Side chains at the interface of a minibinder and a RidA family protein

The target is a RidA family protein: MTHQAPAAALPVIVNPAQLADPTPFGYSTAVLAPATGRLAFISGQGGQDATGGLSPDFAAQVRQAYANLGAVLAALGAGPARVIRLTVYVVDHDMSKLGVLSEAVIEMFGDRLPAQTLVPVPKLALDPMLFEVDAVALID

The starting design is a 73-residue minibinder: SRREREQAASAYEVKKAWLAFYRVDKAGRPEDAEELERLRREWKAAIYDGFRRFGDDPAMVGLYEEALERANQ

Here is the predicted structure of the unmutated complex.
């Protein structure tokens, strides 16, 4: 019963009631990290699969990018609950993409949504890339 | 502008209605069938209201069309 290690301090989600609830769009207003632990600064993840292939489909690239982020977190000994913030880069963003974007984040992070900024961009590192996500996570 | 604020409010209501549906649907409980039907109707109602009010704006139409596609699945 008490043999299990103490739960590591998780980042604290802060969604002030006086502001619009951001969770329908897949993010939290702020995420507070404890002073303990280490921060991982995770490079942007594109939609490349393990062979480096890129689907031409936006939704497929988004799903693969979050799968890649999950693989990075696992390599660091962490899961989605440890993510403090995301920055997403969307090539030629328009509001028709919001459903794919918000669903992907909510599927991965559930009720513990990272802080987020979305940045529309004209291009990413490789011309077929349509989406990229980086993250900051709390390790230990 | 006032119109931009009303467009943002419409987008918010559509996303809020989707999330309410998604959370119950993800649980996968058979006893939720009547509530899911109600939530889907509310979600579609928000979408149709958006088309009625802002169907002349291509960016808004993109949001509503994607949402309706998902609401019909």
């Amino acid at each position: 019963m008490t043999h299990q290690a103490p739960a590591a301090a998780l980042p604290v989600i802060v969604n002030p009631a006086q502001l619009a609830d951001p969770t329908p769009f897949g993010y939290s207003t702020a995420v507070l990290a404890p002073a303990t632990g280490r921060l991982a600064f995770i490079s942007g993840q594109g939609g490349q699969d393990a062979t480096g292939g890129l689907s031409p489909d936006f939704a497929a690239q988004v799903r693969q990018a979050y799968a890649n982020l999950g693989a990075v977190l696992a390599a660091l000994g962490a899961g989605p609950a440890r993510v403090i913030r995301l920055t997403v880069y969307v090539v030629d963003h328009d509001m028709s993409k919001l459903g794919v974007l918000s669903e992907a984040v909510i599927e991965m992070f559930g009720d513990r949504l990272p802080a987020q900024t979305l940045v529309p961009v004209p291009k990413l590192a490789l011309d077929p890339m349509l989406f990229e996500v980086d993250a900051v996570a709390l390790i230990d | 502008s006032r119109r931009e604020r009303e467009q943002a409010a419409s987008a918010y209501e559509v996303k809020k209605a989707w999330l309410a549906f998604y959370r119950v649907d993800k649980a996968g409980r058979p006893e939720d069938a009547e509530e899911l039907e109600r939530l889907r109707r509310e979600w579609k109602a928000a979408i149709y209201d958006g088309f009625r009010r802002f169907g002349d704006d291509p960016a808004m139409v993109g949001l509503y069309e994607e949402a309706l596609e998902r609401a019909n699945q």

The site combines target loops, which carry D21, T23, P24, F25 and D111, with a helical stretch from M95 to E107. From the binder's first helix, Y12, K15, L19 and R23 meet the loops, while W18 and Y22 rest against the helical stretch. From its third helix, M60 and L63 cover target M95, and R70 pairs with target E103. Every structure and binding outcome here is computed, and none is measured.

Each mutant carries a replacement in the binder and is compared with the working design, the best one so far.

Q: Does E66→F cost us anything in predicted binding?

A: No, it brings a large predicted gain. On the binder's third helix, E66 only grazes target S96, G99 and V100, whereas the phenylalanine settles against G99 and V100. Binder A59 also gains contact with target D94, and binder L63 with target L98. A glycine beside a valine offers a shallow, nonpolar surface, which probably suits a flat ring better than a carboxylate. This mutant becomes the working design.

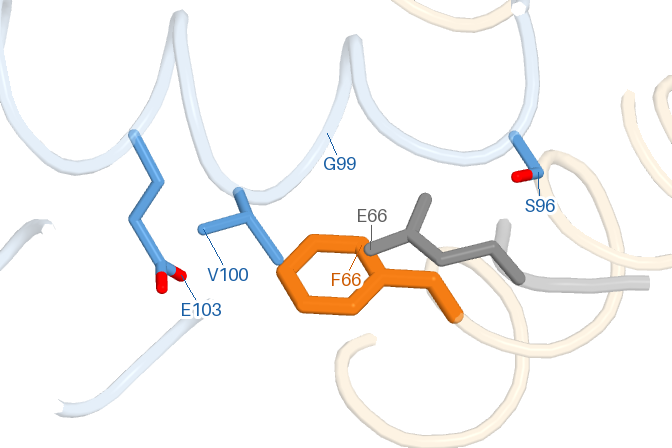
E66→F, with the old side chain in gray, the new one in orange, and target S96, G99, V100 and E103 in blue. Here and below, any dashes link polar atoms that lie close in one sampled model; the discussion ignores those that don't recur across predictions.

Q: Is the binder predicted to bind better with R23→H?

A: No, far worse. R23, on the binder's first helix, forms a salt bridge with target D111, which histidine hardly reaches. Histidine is shorter and mostly uncharged at neutral pH, so it likely offers the aspartate little attraction. The working design keeps R23.

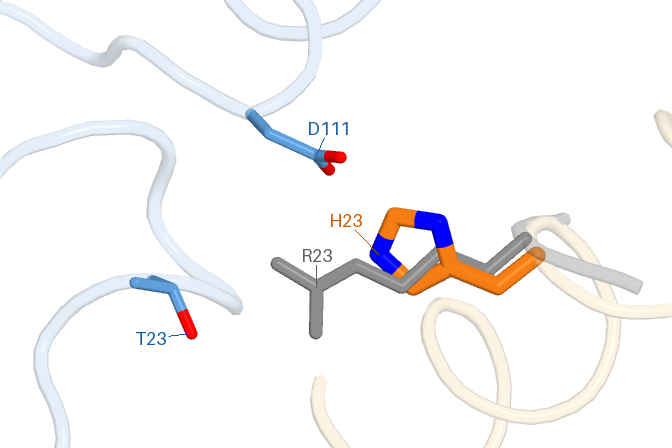
R23→H beside target T23 and D111.

Q: Would L19→Y likely compromise the binder's hold?

A: Yes, a weaker hold is predicted. Like leucine, tyrosine at this first-helix position lies against target T23, P24 and I106. Binder K26 gains a salt bridge to target D111, but binder Y12 and K16 lose contact with target P24, and binder W18 with target E103. The larger ring may nudge its neighbours out of place. L19 stays.

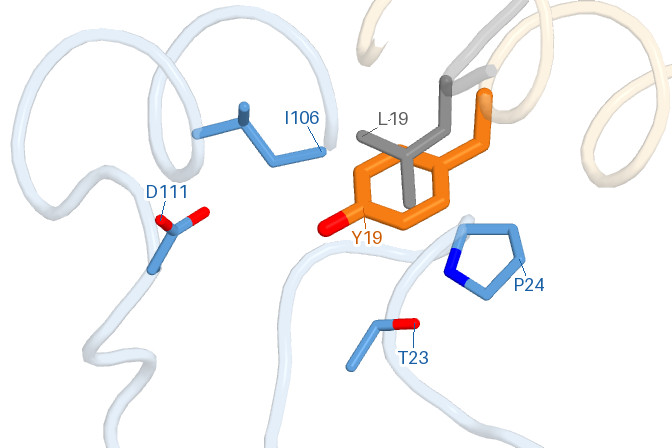
L19→Y with target T23, P24, I106 and D111.

Q: Might the K15→Y mutant be expected to bind more poorly?

A: Yes, much poorer binding is expected. K15, on the binder's first helix, lies across target P24 and F25 and hydrogen-bonds to target S102. Tyrosine keeps the loop contacts and adds target G99, but loses the hydrogen bond. A rigid ring may be too bulky for the space between the target's loop and helix. The replacement is dropped.

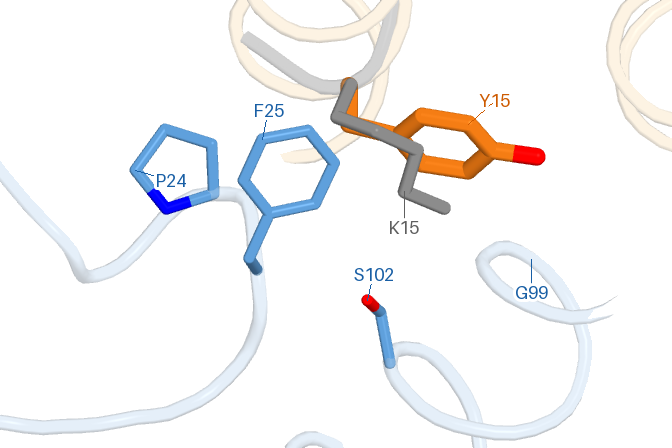
K15→Y among target P24, F25, G99 and S102.

Q: True or false: compared with the working design, G62→H changes predicted binding very little.

A: False; predicted binding deteriorates sharply. G62, on the binder's third helix, just brushes target S96. Histidine presses against that serine, while binder A59 loses contact with target D94 and binder L63 with target M95. The added side chain seems to prop apart surfaces that glycine lets come together. G62 is retained.

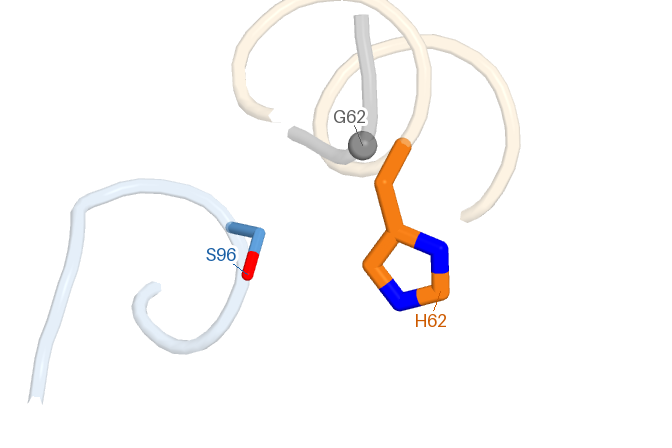
G62→H next to target S96.

Q: Tighter or looser binding after W18→F?

A: Looser, by prediction. Either ring on the binder's first helix rests on target E103 and I106. The mutant even adds a contact from binder K15 to target G99 and a salt bridge from binder R70 to target E107, so the contacts do not explain the decline. Perhaps tryptophan's broader face covers the patch more fully. W18 stays.

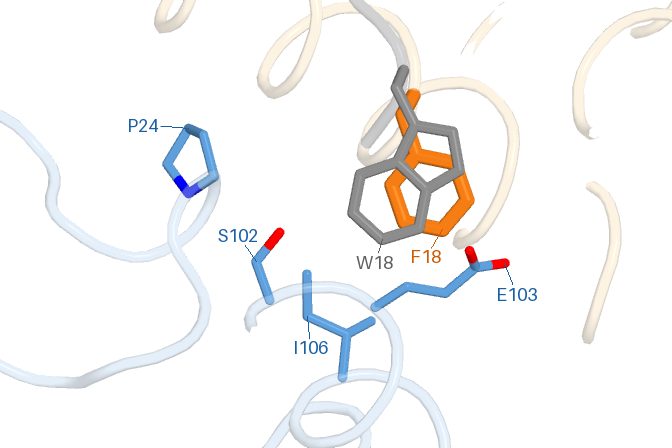
W18→F with target P24, S102, E103 and I106.

Q: Does F51→L cost any binding?

A: No, predicted binding holds about level. This position is on the binder's second helix, where neither side chain makes lasting contact with the target. Exchanging one hydrophobic residue for another apparently leaves the interface undisturbed. The working design keeps F51.

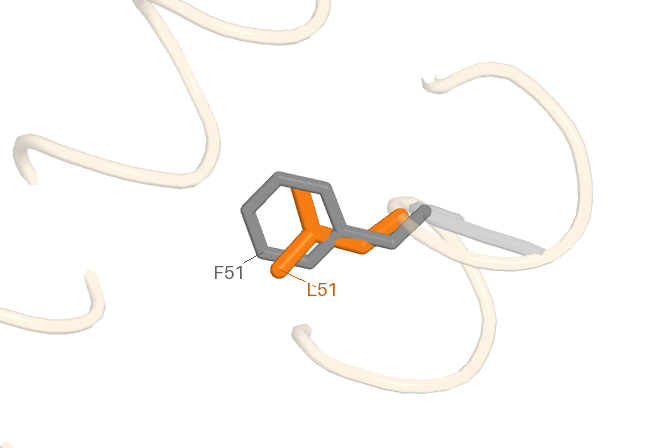
F51→L, with no target residue near enough to be drawn.

Q: Does the binder bind the target better with Y12→T?

A: No, it is predicted to bind worse. Y12, on the binder's first helix, hydrogen-bonds to the backbone of target D21 and leans on target P24 and F25. Threonine retains only the F25 contact. It too has a hydroxyl, but is probably too short to deliver it to the same place. Y12 remains.

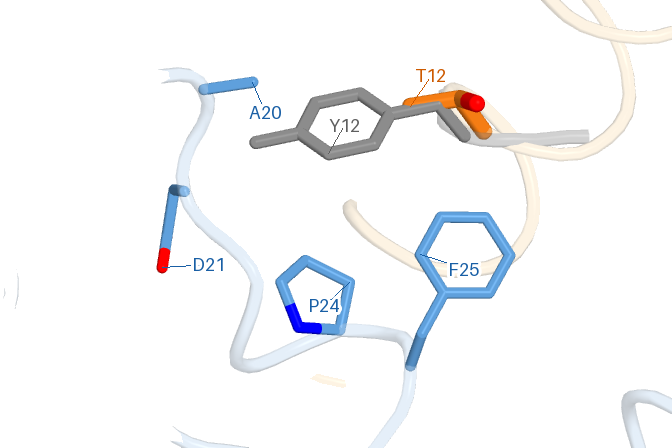
Y12→T beside target A20, D21, P24 and F25.

Q: Is L19→W likely to compromise the hold on the target?

A: Yes, the modelled hold weakens. Tryptophan keeps leucine's contacts with target T23, P24 and I106 and adds a hydrogen bond to T23, while binder K26 pairs with target D111. As with tyrosine, however, binder Y12 and K16 come away from target P24, and binder W18 from target E103. Both large rings appear to cost their neighbours more than they add. L19 is kept.

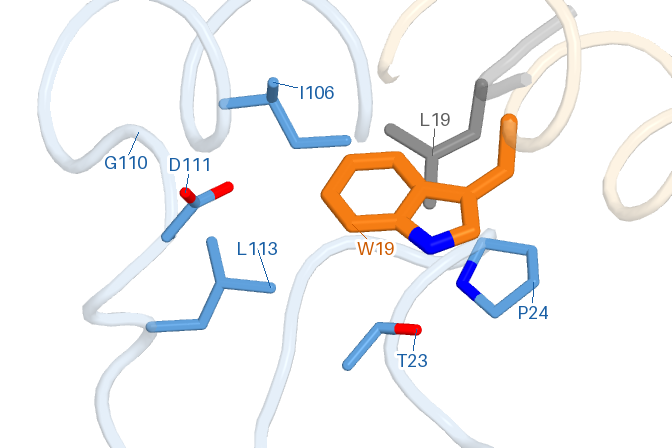
L19→W with target T23, P24, I106, G110, D111 and L113.

Q: Should we expect the R23→K mutant to bind more poorly?

A: No, similar binding is expected. Lysine makes only glancing contact with target D111, and arginine's salt bridge is gone. Histidine also loses that bridge and fares far worse, so contacts alone do not separate the two. Lysine's positive charge may still attract the aspartate without close pairing. The working design is unchanged.

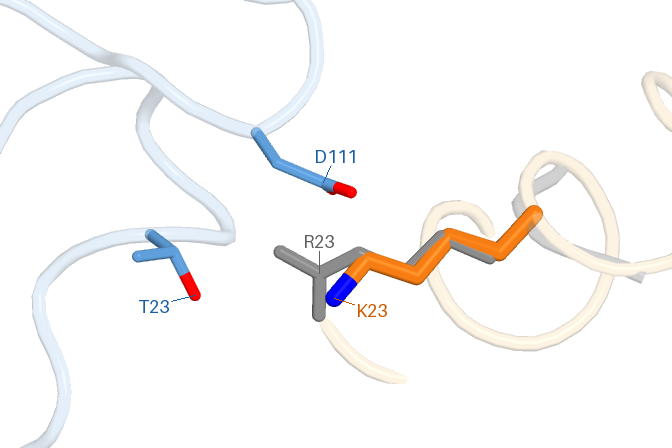
R23→K near target T23 and D111.

Q: True or false: Y22→V makes little difference to predicted binding.

A: True. Y22, on the binder's first helix, lies over target I106 and E107, while valine finds no consistent partner. Binder W18 picks up a contact with target S102. Either that compensates, or the tyrosine contributes little to begin with. Y22 stays.

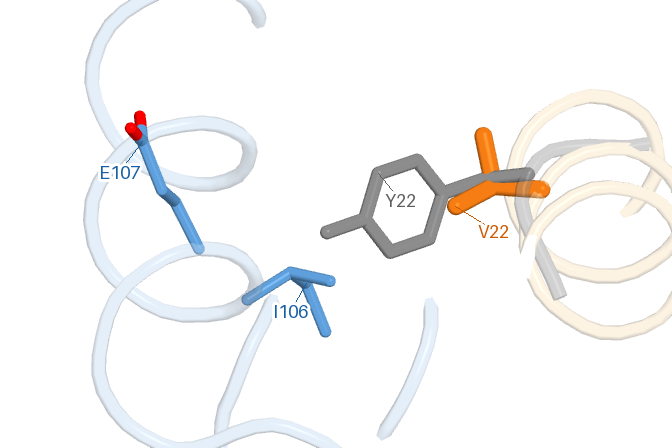
Y22→V opposite target I106 and E107.

Q: Is binding tighter or looser after Y12→E?

A: Much looser, according to the prediction. Tyrosine engages the backbone of target D21 and the rings of P24 and F25, but the glutamate mutant cannot be placed reliably, so its contacts are unknown. A carboxylate is plausibly a poor match for those nonpolar rings. The replacement is set aside.

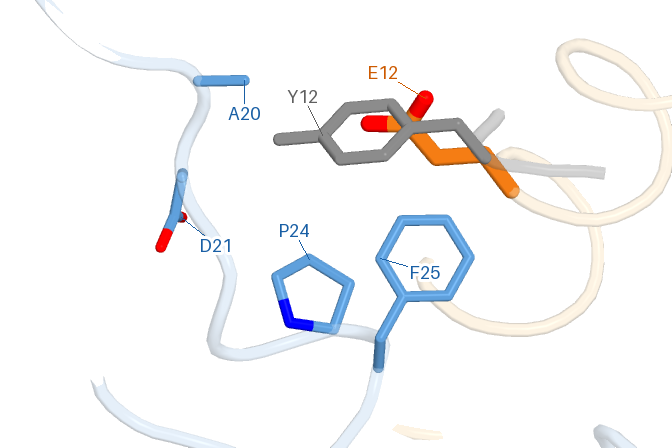
Y12→E with target A20, D21, P24 and F25.

Q: Does Y12→K cost us anything in binding?

A: Yes, the predicted loss is large. Again the modelling finds no trustworthy arrangement to compare with tyrosine's grip on target D21, P24 and F25. Both charges fare badly and neutral threonine suffers less, which suggests that this spot favors a ring and resists burying a charge of either sign. Y12 is retained.

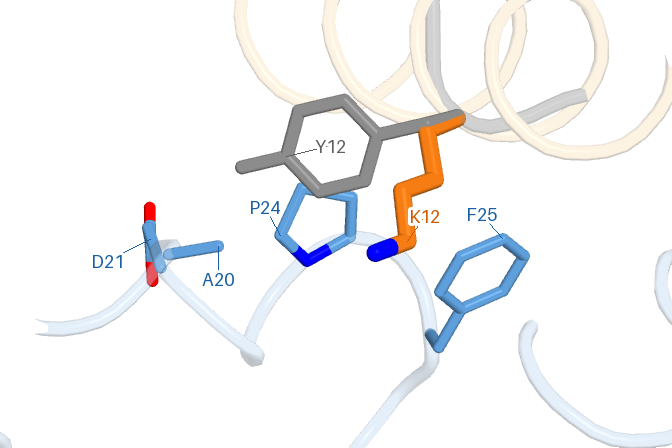
The Y12→K mutant laid onto the working design's pose, with target A20, D21, P24 and F25.

Q: Is the binder expected to bind better with K15→A?

A: Yes, better. Alanine still touches target P24 and F25, although lysine's hydrogen bond to target S102 disappears. Tyrosine loses the same bond with the opposite outcome, so size is the likelier explanation: a methyl group may fit where larger side chains crowd the loop. Alanine also favors a helix. The working design now carries E66→F/K15→A.

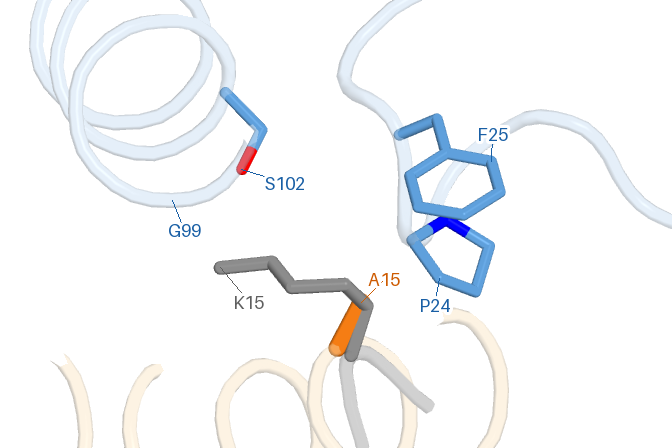
K15→A among target P24, F25, G99 and S102.

Q: With binder A15 in place, would F51→L likely compromise the hold?

A: Unlikely; the predicted hold stays about the same. Neither phenylalanine nor leucine engages the target steadily from the second helix, just as before. F51 stays.

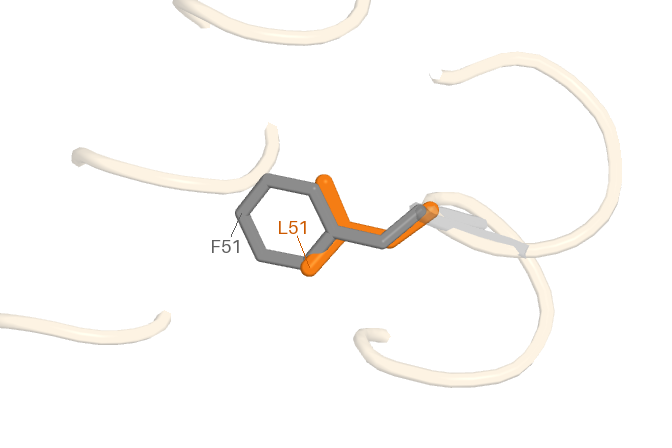
F51→L in the binder, with no target residue close enough to show.

Q: Might R23→Q be expected to give poorer binding?

A: Yes, poorer binding is expected. The salt bridge with target D111 becomes a hydrogen bond. Glutamine reaches the aspartate but is neutral, whereas lysine hardly touches it and holds level. Charge therefore seems to count for more here than direct contact. R23 is kept.

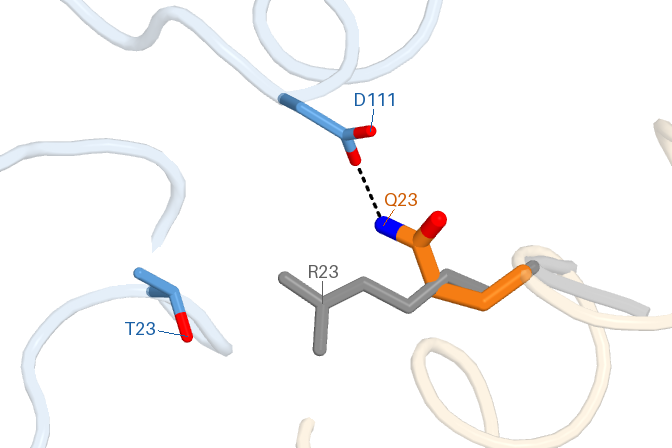
R23→Q beside target T23 and D111.

Q: True or false: in the working design that carries A15, R23→K changes binding very little.

A: True, as computed. Once more, arginine's salt bridge gives way to a marginal contact between lysine and target D111. The result agrees with the idea that a nearby positive charge is enough. With nothing gained, R23 remains.

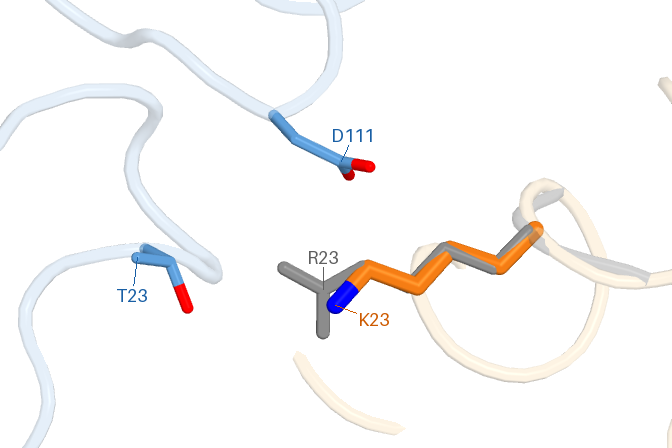
R23→K with target T23 and D111.

Q: Tighter or looser binding with A59→M?

A: Neither, really, in the prediction. A59, on the binder's third helix, touches target D94 and shares a backbone-to-backbone hydrogen bond with target S96. Methionine spreads over target D94, M95 and S96 without that bond, and binder M60 loses contact with target M95. The gains and losses may cancel. A59 stays.

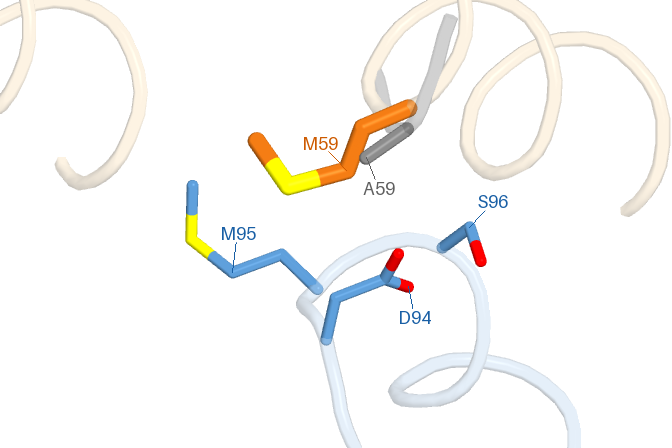
A59→M against target D94, M95 and S96.

Q: Is there a cost in binding for R23→A?

A: Yes, a large predicted one. The salt bridge with target D111 is lost, and alanine makes no lasting target contact in its place. It offers neither lysine's charge nor glutamine's hydrogen bond, which probably accounts for the size of the drop. The working design keeps R23.

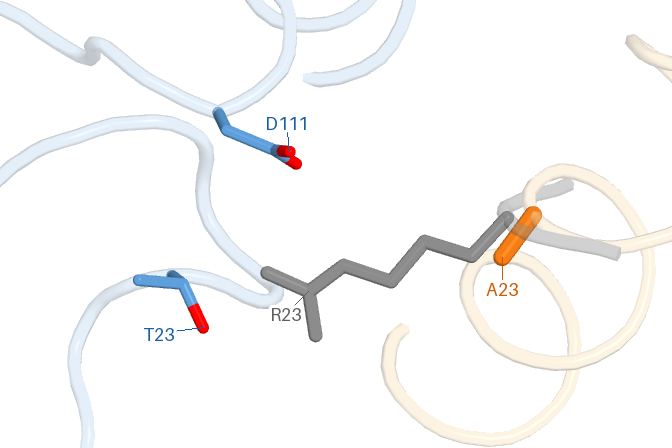
R23→A near target T23 and D111.

The best design overall is E66→F/K15→A, which has a confidently modelled interface and is predicted to bind far better than the start: SRREREQAASAYEVAKAWLAFYRVDKAGRPEDAEELERLRREWKAAIYDGFRRFGDDPAMVGLYEFALERANQ

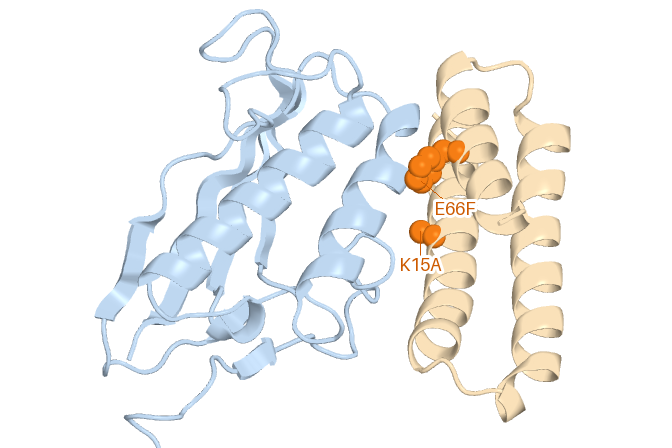
The whole final complex, with the target in pale blue, the binder in pale orange, and the side chains from E66→F/K15→A as orange spheres.

Along the target loop from D21 to F25, the predictions favor side chains closely matched in size to the space available. Binder position 12 does best with tyrosine, which supplies both a ring and a hydrogen bond to the target backbone. Position 15 prefers a small alanine, and position 19 prefers leucine to a large aromatic residue. Facing target D111, binder position 23 calls for a long, positively charged side chain, either arginine or lysine.

Along the target's helical stretch, they favor binder W18 over target E103 and I106, binder F66 on target G99 and V100, and glycine rather than histidine at binder position 62. The final model also places binder A59, M60 and L63 around target D94 to L98, and binder K16 on target P24. Salt bridges join binder K26 to target D111, and binder R70 to target E103 and E107. No mutant tests binder K16, K26, M60, L63 or R70, while the replacements at binder positions 22, 51 and 59 make little predicted difference.

The predictions argue against a charged or short side chain at binder position 12, bulky rings at 15, 19 or 62, a smaller ring at 18, and loss of the positive charge at 23. They favor covering the target's open nonpolar surface while leaving neighbouring contacts intact.